# Design review of a minibinder against a gammaproteobacterial response regulator

The target is a response regulator from Gammaproteobacteria, possibly a single domain of the full protein.

Target sequence: MTISILICDDSNVARKQLQRILPEGWAANSQIVKDGQEALDVLRTQKIDLLFLDLTMPVLDGFSVLRIMQAEGIVINTIVISADIQDEAKRMVEAAGALDLIRKPVSANTLMNILNKHKLL

Starting binder, 79 residues: MSAPFKEIIYEIVRIMSRSRMSEAYWQEWKRTYQEAEAIPDEEEKLEFLRRFREKMRAMMPIAAREREEAERRHGGRRQ

Predicted starting complex, target first:
């Protein structure tokens, strides 16, 4: 199965680390943006099957991105990746429509477990 | 979507996110966005959204409002 992937994170290191641990063949179908405004521009104009979304970004943060998606009716499978994981943050992103939240740094094992949990494999 | 439109929308969600608004306010925002989108006149649409922005600013905790003002005053300054 080929899916289109958008990775939104302002850290070049974080983006490359995620691409290296994606399932085989997924990185070739991935696009990278560095802030929430760029992410929304892509989501409004392209078919994206899976969004990886950082919360802390310049211009437009990840919480704001989720709420704009919700208001515009953009329904896309979204996994949030954050250095700060508290129970409240997980509830907030899920209330805004995200599937799940992953703590940075992301391991291949954790990513695969989350992808399996949400039937994305 | 016009640049002023993007700016006011982004400002509103930043205010609401930083204020940790309850789900009830986020549902009001969703309805407000949809209502604004239905307004054909751009100037009226922007003014409608500006009124909502001011409503959300009024709901901000005092500490968050003070921090936002300081950030606006210090934009671009080098140390």
């Amino acid at each position: 199965m080929t899916i289109s992937i958008l990775i939104c994170d302002d850290s070049n290191v974080a983006r490359k680390q995620l691409q290296r641990i994606l399932p085989e063949g997924w990185a070739a179908n991935s696009q990278i943006v560095k802030d929430g405004q760029e992410a929304l521009d892509v989501l409004r104009t392209q078919k994206i099957d899976l969004l990886f979304l950082d919360l802390t970004m310049p211009v437009l943060d990840g919480f704001s991105v989720l709420r704009i998606m919700q208001a515009e009716g953009i329904v896309i499978n979204t996994i949030v990746i954050s250095a700060d994981i508290q129970d409240e943050a997980k509830r907030m992103v899920e209330a805004a429509g995200a599937l799940d939240l992953i703590r940075k740094p992301v391991s291949a094992n954790t990513l695969m477990n989350i992808l399996n949990k949400h039937k994305l494999l | 979507m016009s640049a002023p439109f993007k700016e006011i929308i982004y400002e509103i969600v930043r205010i609401m996110s930083r204020s940790r608004m309850s789900e009830a306010y986020w549902q009001e925002w969703k309805r407000t966005y949809q209502e604004a989108e239905a307004i054909p006149d751009e100037e009226e649409k922007l003014e409608f959204l500006r009124r909502f922005r001011e409503k959300m600013r009024a709901m901000m905790p005092i500490a968050a409002r003070e921090r936002e003002e300081a950030e606006r005053r210090h934009g671009g300054r080098r140390q």

The site is a largely helical surface on which the target's nonpolar Leu40, Ile68 and Ala71 lie among the charged Asp41, Arg44, Arg67 and Glu72. The starting binder meets it mainly with helices 1 and 2, and serves as the first running best. Every structure and binding effect described here is a computational prediction, not a measurement.

1. Model output for Ser17→Glu with Lys45→Arg: impaired binding to the target. Binder Ser17, in helix 1, grazes target Asp61, Phe63 and Ser64, while Lys45 in helix 3 has no lasting contact. The variant cannot be placed reliably, so its new contacts are unknown, but a glutamate near Asp61 may be repelled.

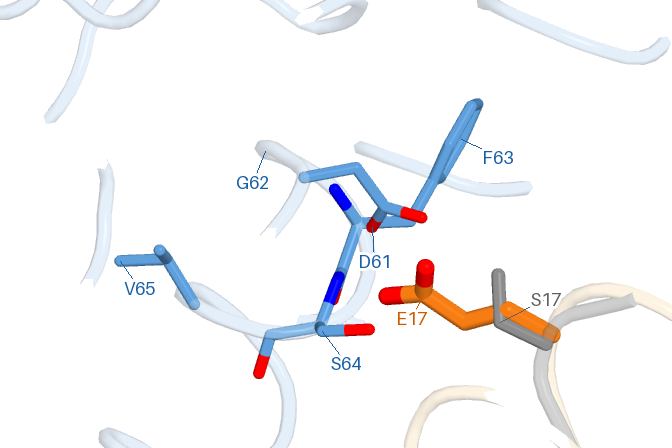
Ser17→Glu overlaid on the earlier pose near target Asp61, Phe63 and Ser64, with the old side chain gray, the new one orange and target residues blue. Throughout, dashed lines are the polar contacts of just the one model drawn; the text goes by what most predictions agree on, which may be fewer bonds.

2. Swapping in Val13→Leu is predicted to leave the design a weaker binder of the target. In helix 1, binder Val13 rests against target Ser64 and Ile68. Leucine stays nonpolar but reaches farther, and no dependable complex emerges, perhaps because this arrangement has little room to spare.

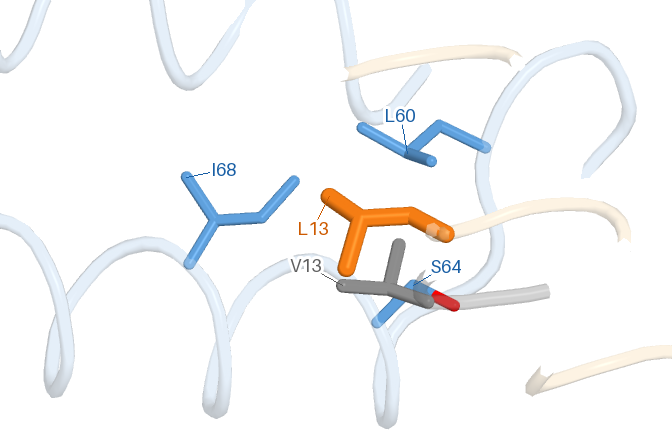
Val13→Leu on the earlier pose, beside target Leu60, Ser64 and Ile68.

3. As a variant of the running best, Val13→Met with Tyr33→Leu is a weaker predicted binder. Methionine lengthens the side chain facing target Ser64 and Ile68, and leucine removes the helix 2 ring that lies against target Ala71 and Glu72. The docking is uncertain, and either edit could be responsible.

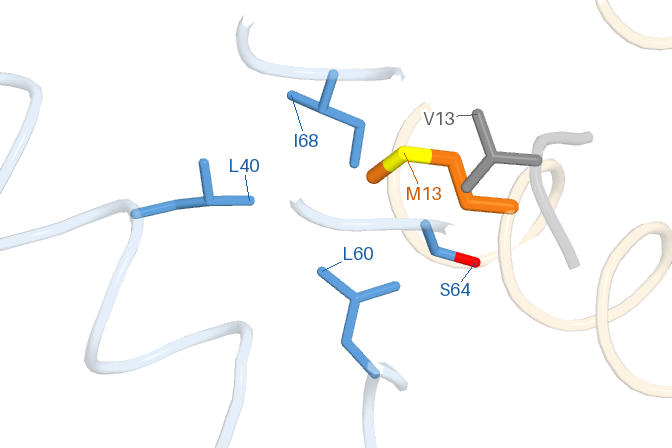
Val13→Met overlaid near target Leu40, Leu60, Ser64 and Ile68.

4. The binder bearing Val13→Asp and Ser17→Thr is expected to engage the target less tightly than the running best does. No clear pose results. Burying aspartate against target Ile68 would plausibly cost the charge its hydration, although threonine's extra methyl near target Phe63 may also contribute.

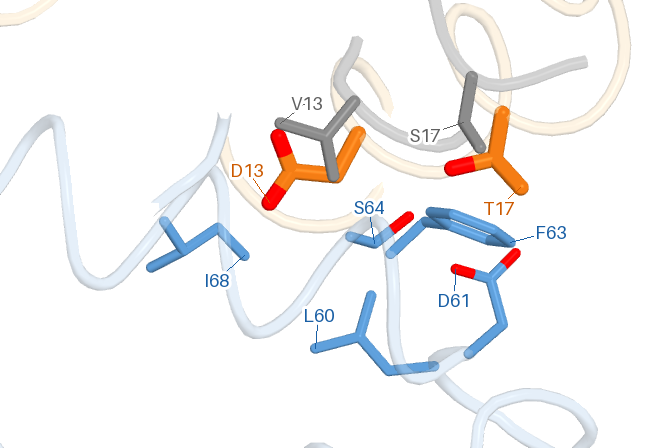
Val13→Asp and Ser17→Thr overlaid near target Asp61, Phe63, Ser64 and Ile68.

5. Introduced into this binder, Met1→Pro with Lys6→Arg is a predicted setback for binding. Binder Met1, in the opening loop, leans on target Arg44, and Lys6 in helix 1 forms a salt bridge with target Asp41 while lying close to Arg44. The new geometry is unresolved. Proline may lose methionine's reach, or the larger arginine may worsen the meeting of positive charges.

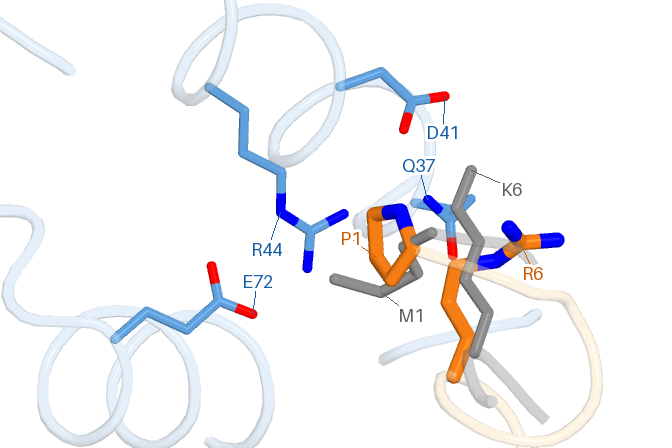
Met1→Pro and Lys6→Arg with target Gln37, Asp41, Arg44 and Glu72.

6. For the variant with Val13→Tyr and Ser17→Tyr, the computed strength of binding shrinks. Two small helix 1 side chains, both next to target Ser64, become large aromatic ones. Crowding is a reasonable inference, though there is no trustworthy pose to confirm it.

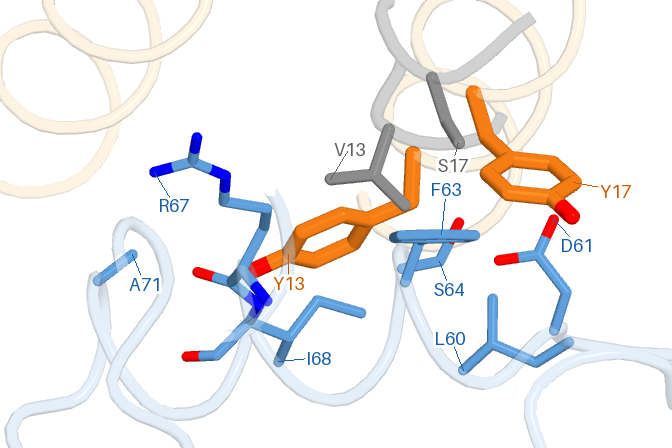
Val13→Tyr and Ser17→Tyr overlaid near target Phe63, Ser64, Arg67 and Ile68.

7. Model output for Ser17→Glu alone: impaired binding to the target. The binder again finds no settled position, so the loss in variant 1 does not require the edit at position 45. Serine only brushes the target, yet replacing it matters, probably because glutamate brings bulk and negative charge toward target Asp61.

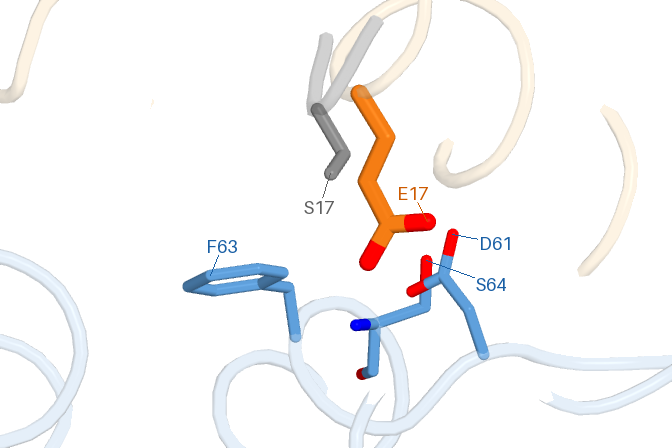
Ser17→Glu on the earlier pose, beside target Asp61, Phe63 and Ser64.

8. Swapping in Tyr10→Val and Gln34→Phe is expected to weaken the binder. Binder Tyr10 in helix 1 spans target Gln37, Leu40 and Ile68, whereas Gln34 in helix 2 has no consistent partner. Valine is probably too short to cover that surface, but the pose is uncertain and the two edits cannot be separated.

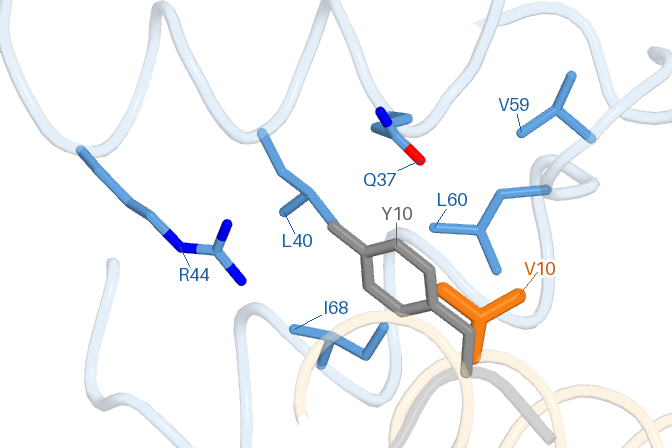
Tyr10→Val overlaid near target Gln37, Leu40, Leu60 and Ile68.

9. As a variant of the running best, Lys6→Arg with Tyr10→Arg is modelled as a weaker binder. Position 6 keeps the charge that pairs with target Asp41, but position 10 trades a ring for a charge beside target Leu40 and Ile68. No reliable contacts emerge. Lost nonpolar packing and repulsion from target Arg44 are both possible causes.

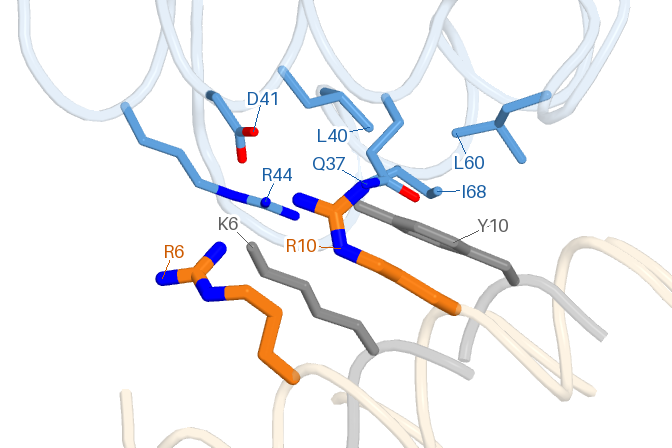
Lys6→Arg and Tyr10→Arg overlaid near target Leu40, Asp41, Arg44 and Ile68.

10. The binder bearing Ser17→Glu and Arg20→Glu is predicted to hold the target less tightly than the running best does. Binder Arg20 sits in a loop without a regular target contact, and the variant has no well-defined pose. Glu17 near target Asp61 could account for the loss alone, leaving the effect of the charge reversal unknown.

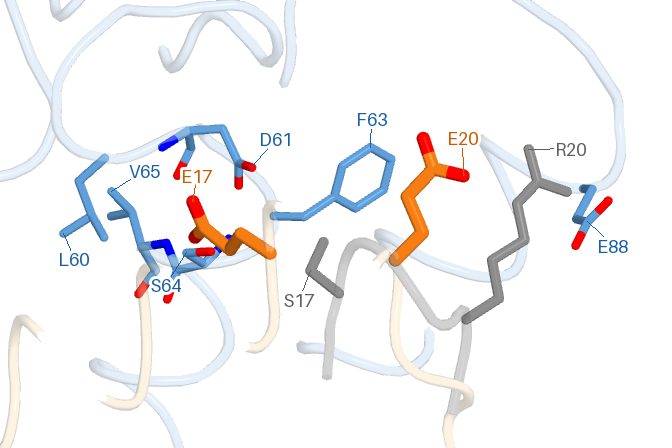
Ser17→Glu and Arg20→Glu overlaid near target Asp61, Phe63, Ser64 and Glu88.

11. Introduced into this binder, Tyr33→Asp is a setback for computed binding. The binder's tyrosine lies against target Ala71 and Glu72, and without it the docking becomes doubtful. Aspartate offers far less packing surface and may also be repelled by Glu72.

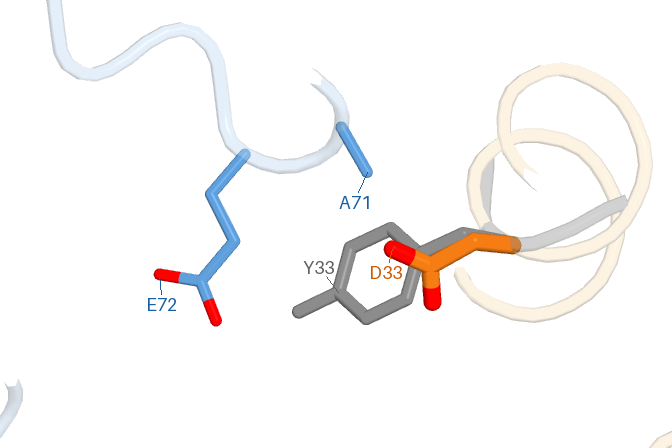
Tyr33→Asp on the earlier pose, beside target Ala71 and Glu72.

12. For the Gln34→Lys variant, the predicted strength of binding shrinks. Binder Gln34 has no steady hold on the target, and the positively charged replacement gives no dependable pose. The contacts do not explain this result.

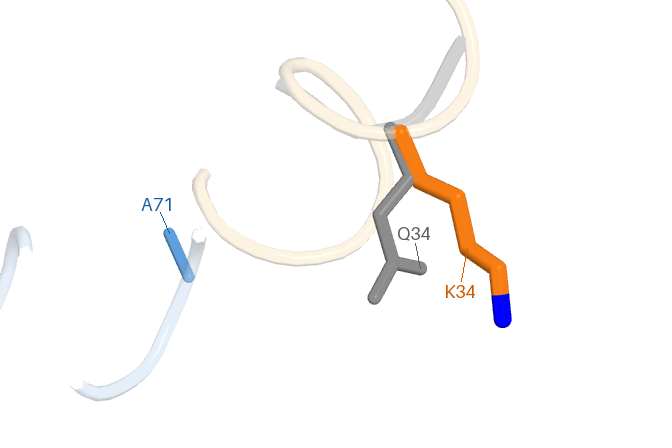
Gln34→Lys overlaid near target Ala71.

13. Model output for Arg20→Leu with Glu23→Phe: impaired binding to the target. Binder Glu23 in helix 2 forms a salt bridge with target Arg67, which phenylalanine cannot reproduce. That loss seems a likelier cause than the loop edit, although neither is tested alone and the variant's placement is unclear.

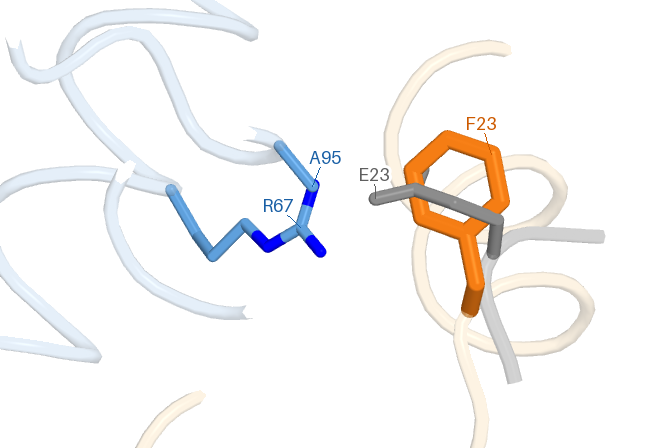
Glu23→Phe overlaid near target Arg67 and Ala95.

14. Swapping in Thr32→Val and Glu37→Arg is predicted to leave the design a stronger binder of the target. Neither helix 2 position touches the target consistently before or after, so direct contacts do not explain the gain. The more nonpolar valine or the reversed charge may act indirectly. Both edits enter the running best.

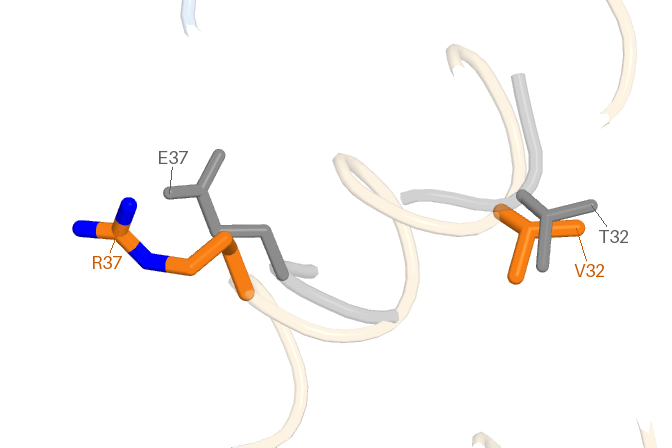
Thr32→Val and Glu37→Arg, with no target residue close enough to draw.

15. As a variant of the new running best, Ser17→Glu with Lys30→Ile is a weaker predicted binder. Before the edits, binder Ser17 just reaches target Phe63, and Lys30 in helix 2 rests on target Ala71. Afterward the binder cannot be positioned with confidence. Glu17 is the natural suspect given variant 7, but this pair does not isolate it.

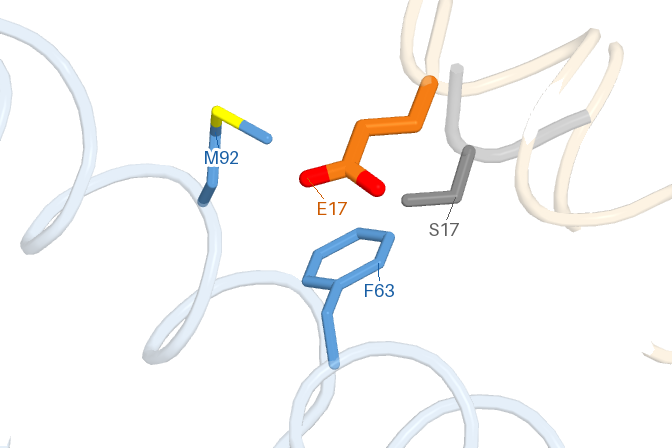
Ser17→Glu with target Phe63 and Met92.

16. The binder bearing Val13→Leu and Lys30→Ile is expected to engage the target more tightly than the running best does. Binder Leu13 keeps the contacts with target Ser64 and Ile68, and Ile30 covers target Gln70 as well as Ala71. Elsewhere, binder Trp29 gains a hydrogen bond to the backbone of target Arg67, binder Arg37 gains a salt bridge with target Glu72, and binder Tyr10 leaves target Ile68. Since leucine alone fares worse in variant 2, its fit seems to depend on the helix 2 edits, perhaps through a shift in seating. Both edits are carried forward.

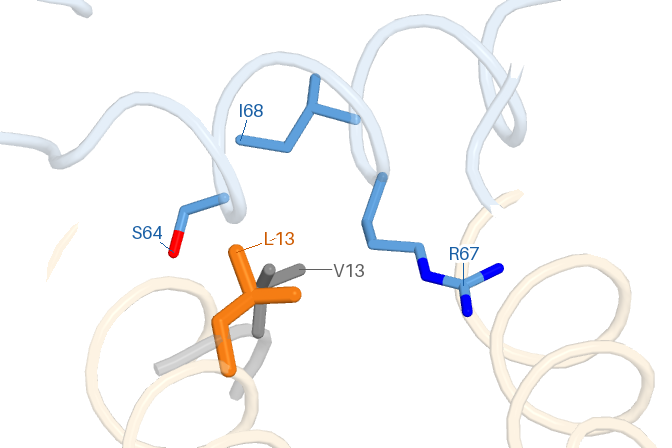
Val13→Leu with target Ser64, Arg67 and Ile68.

17. Introduced into this binder, Trp29→Phe is a large improvement for predicted binding. The helix 2 tryptophan donates a hydrogen bond to the backbone of target Arg67 and touches target Ala71. Phenylalanine gives up both and lies against Arg67 itself. The smaller ring may let the helix seat more closely, outweighing the lost bond. This edit joins the running best.

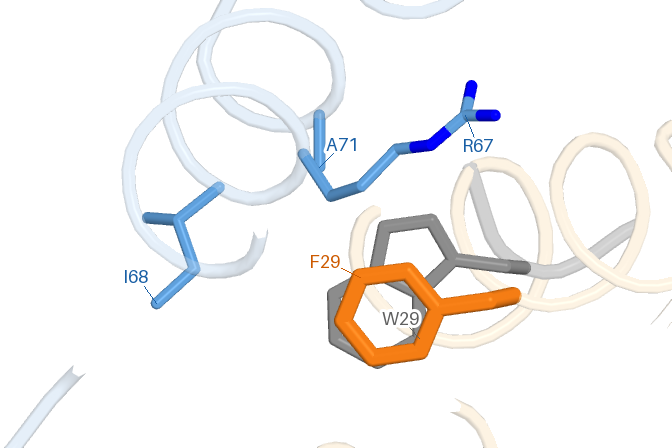
Trp29→Phe with target Arg67, Ile68 and Ala71.

18. For the variant with Trp26→Ile and Ile30→Gln, the computed strength of binding shrinks sharply. In helix 2, binder Trp26 covers target Phe63 and Arg67, and Ile30 covers target Gln70 and Ala71. The edits remove a broad ring and make a nonpolar contact polar, and no credible pose remains. Lost packing at either position could explain it, and neither edit is kept.

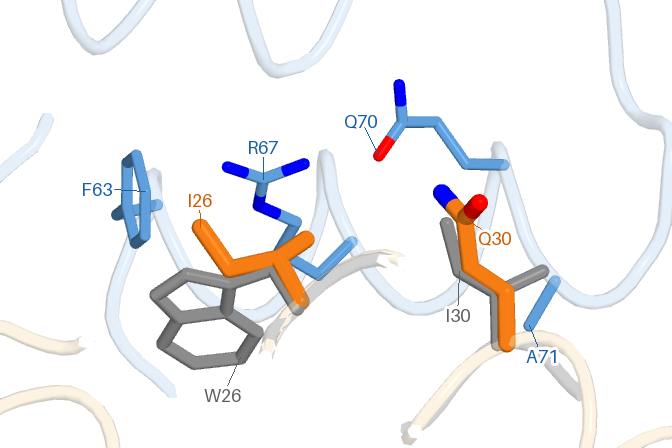
Trp26→Ile and Ile30→Gln overlaid near target Phe63, Arg67, Gln70 and Ala71.

The best design overall is variant 17, which carries Val13→Leu, Trp29→Phe, Lys30→Ile, Thr32→Val and Glu37→Arg. Its interface is confidently modelled, and its predicted binding is far better than that of the start.

Final sequence: MSAPFKEIIYEILRIMSRSRMSEAYWQEFIRVYQEARAIPDEEEKLEFLRRFREKMRAMMPIAAREREEAERRHGGRRQ

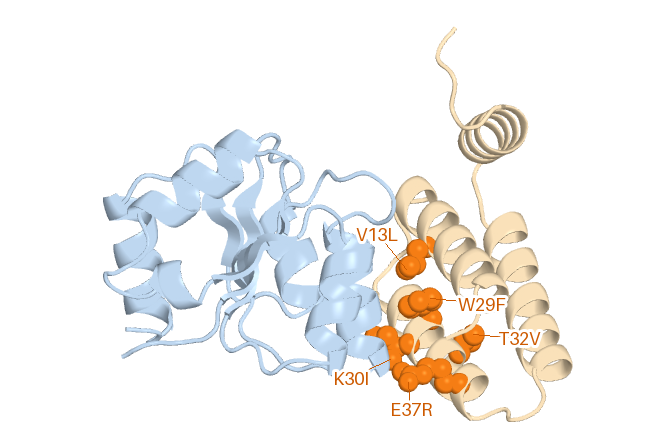
The whole final complex, with the target pale blue, the binder pale orange and side chains that differ from the start as orange spheres.

The predictions favor aromatic and nonpolar packing along the target surface from Phe63 to Glu72, flanked by complementary charges. On binder helix 2, Trp26 covers target Phe63 and Arg67, Phe29 also meets Arg67, and Ile30 sits on Gln70 and Ala71. Binder Tyr33 lies against target Ala71 and Glu72 and hydrogen-bonds to the latter, while binder Gln34 bonds to the Ala71 backbone. At either end, binder Glu23 pairs with target Arg67 and binder Arg37 with target Glu72. Single edits support phenylalanine over tryptophan at 29, tyrosine over aspartate at 33 and glutamine over lysine at 34. The other helix 2 preferences rest on paired edits and modelled contacts.

On helix 1, the predictions favor Tyr10, which finally hydrogen-bonds to target Gln37 and rests on target Leu60. Binder position 13 suits a branched nonpolar side chain against target Ser64 and Ile68, with leucine favored only alongside the helix 2 edits, and position 17 is best left as a small serine. The predictions argue against acidic residues at binder positions 17 and 33 and, less certainly, against charge or aromatic bulk at 13, loss of the rings at 10 and 26, and loss of the acid at 23.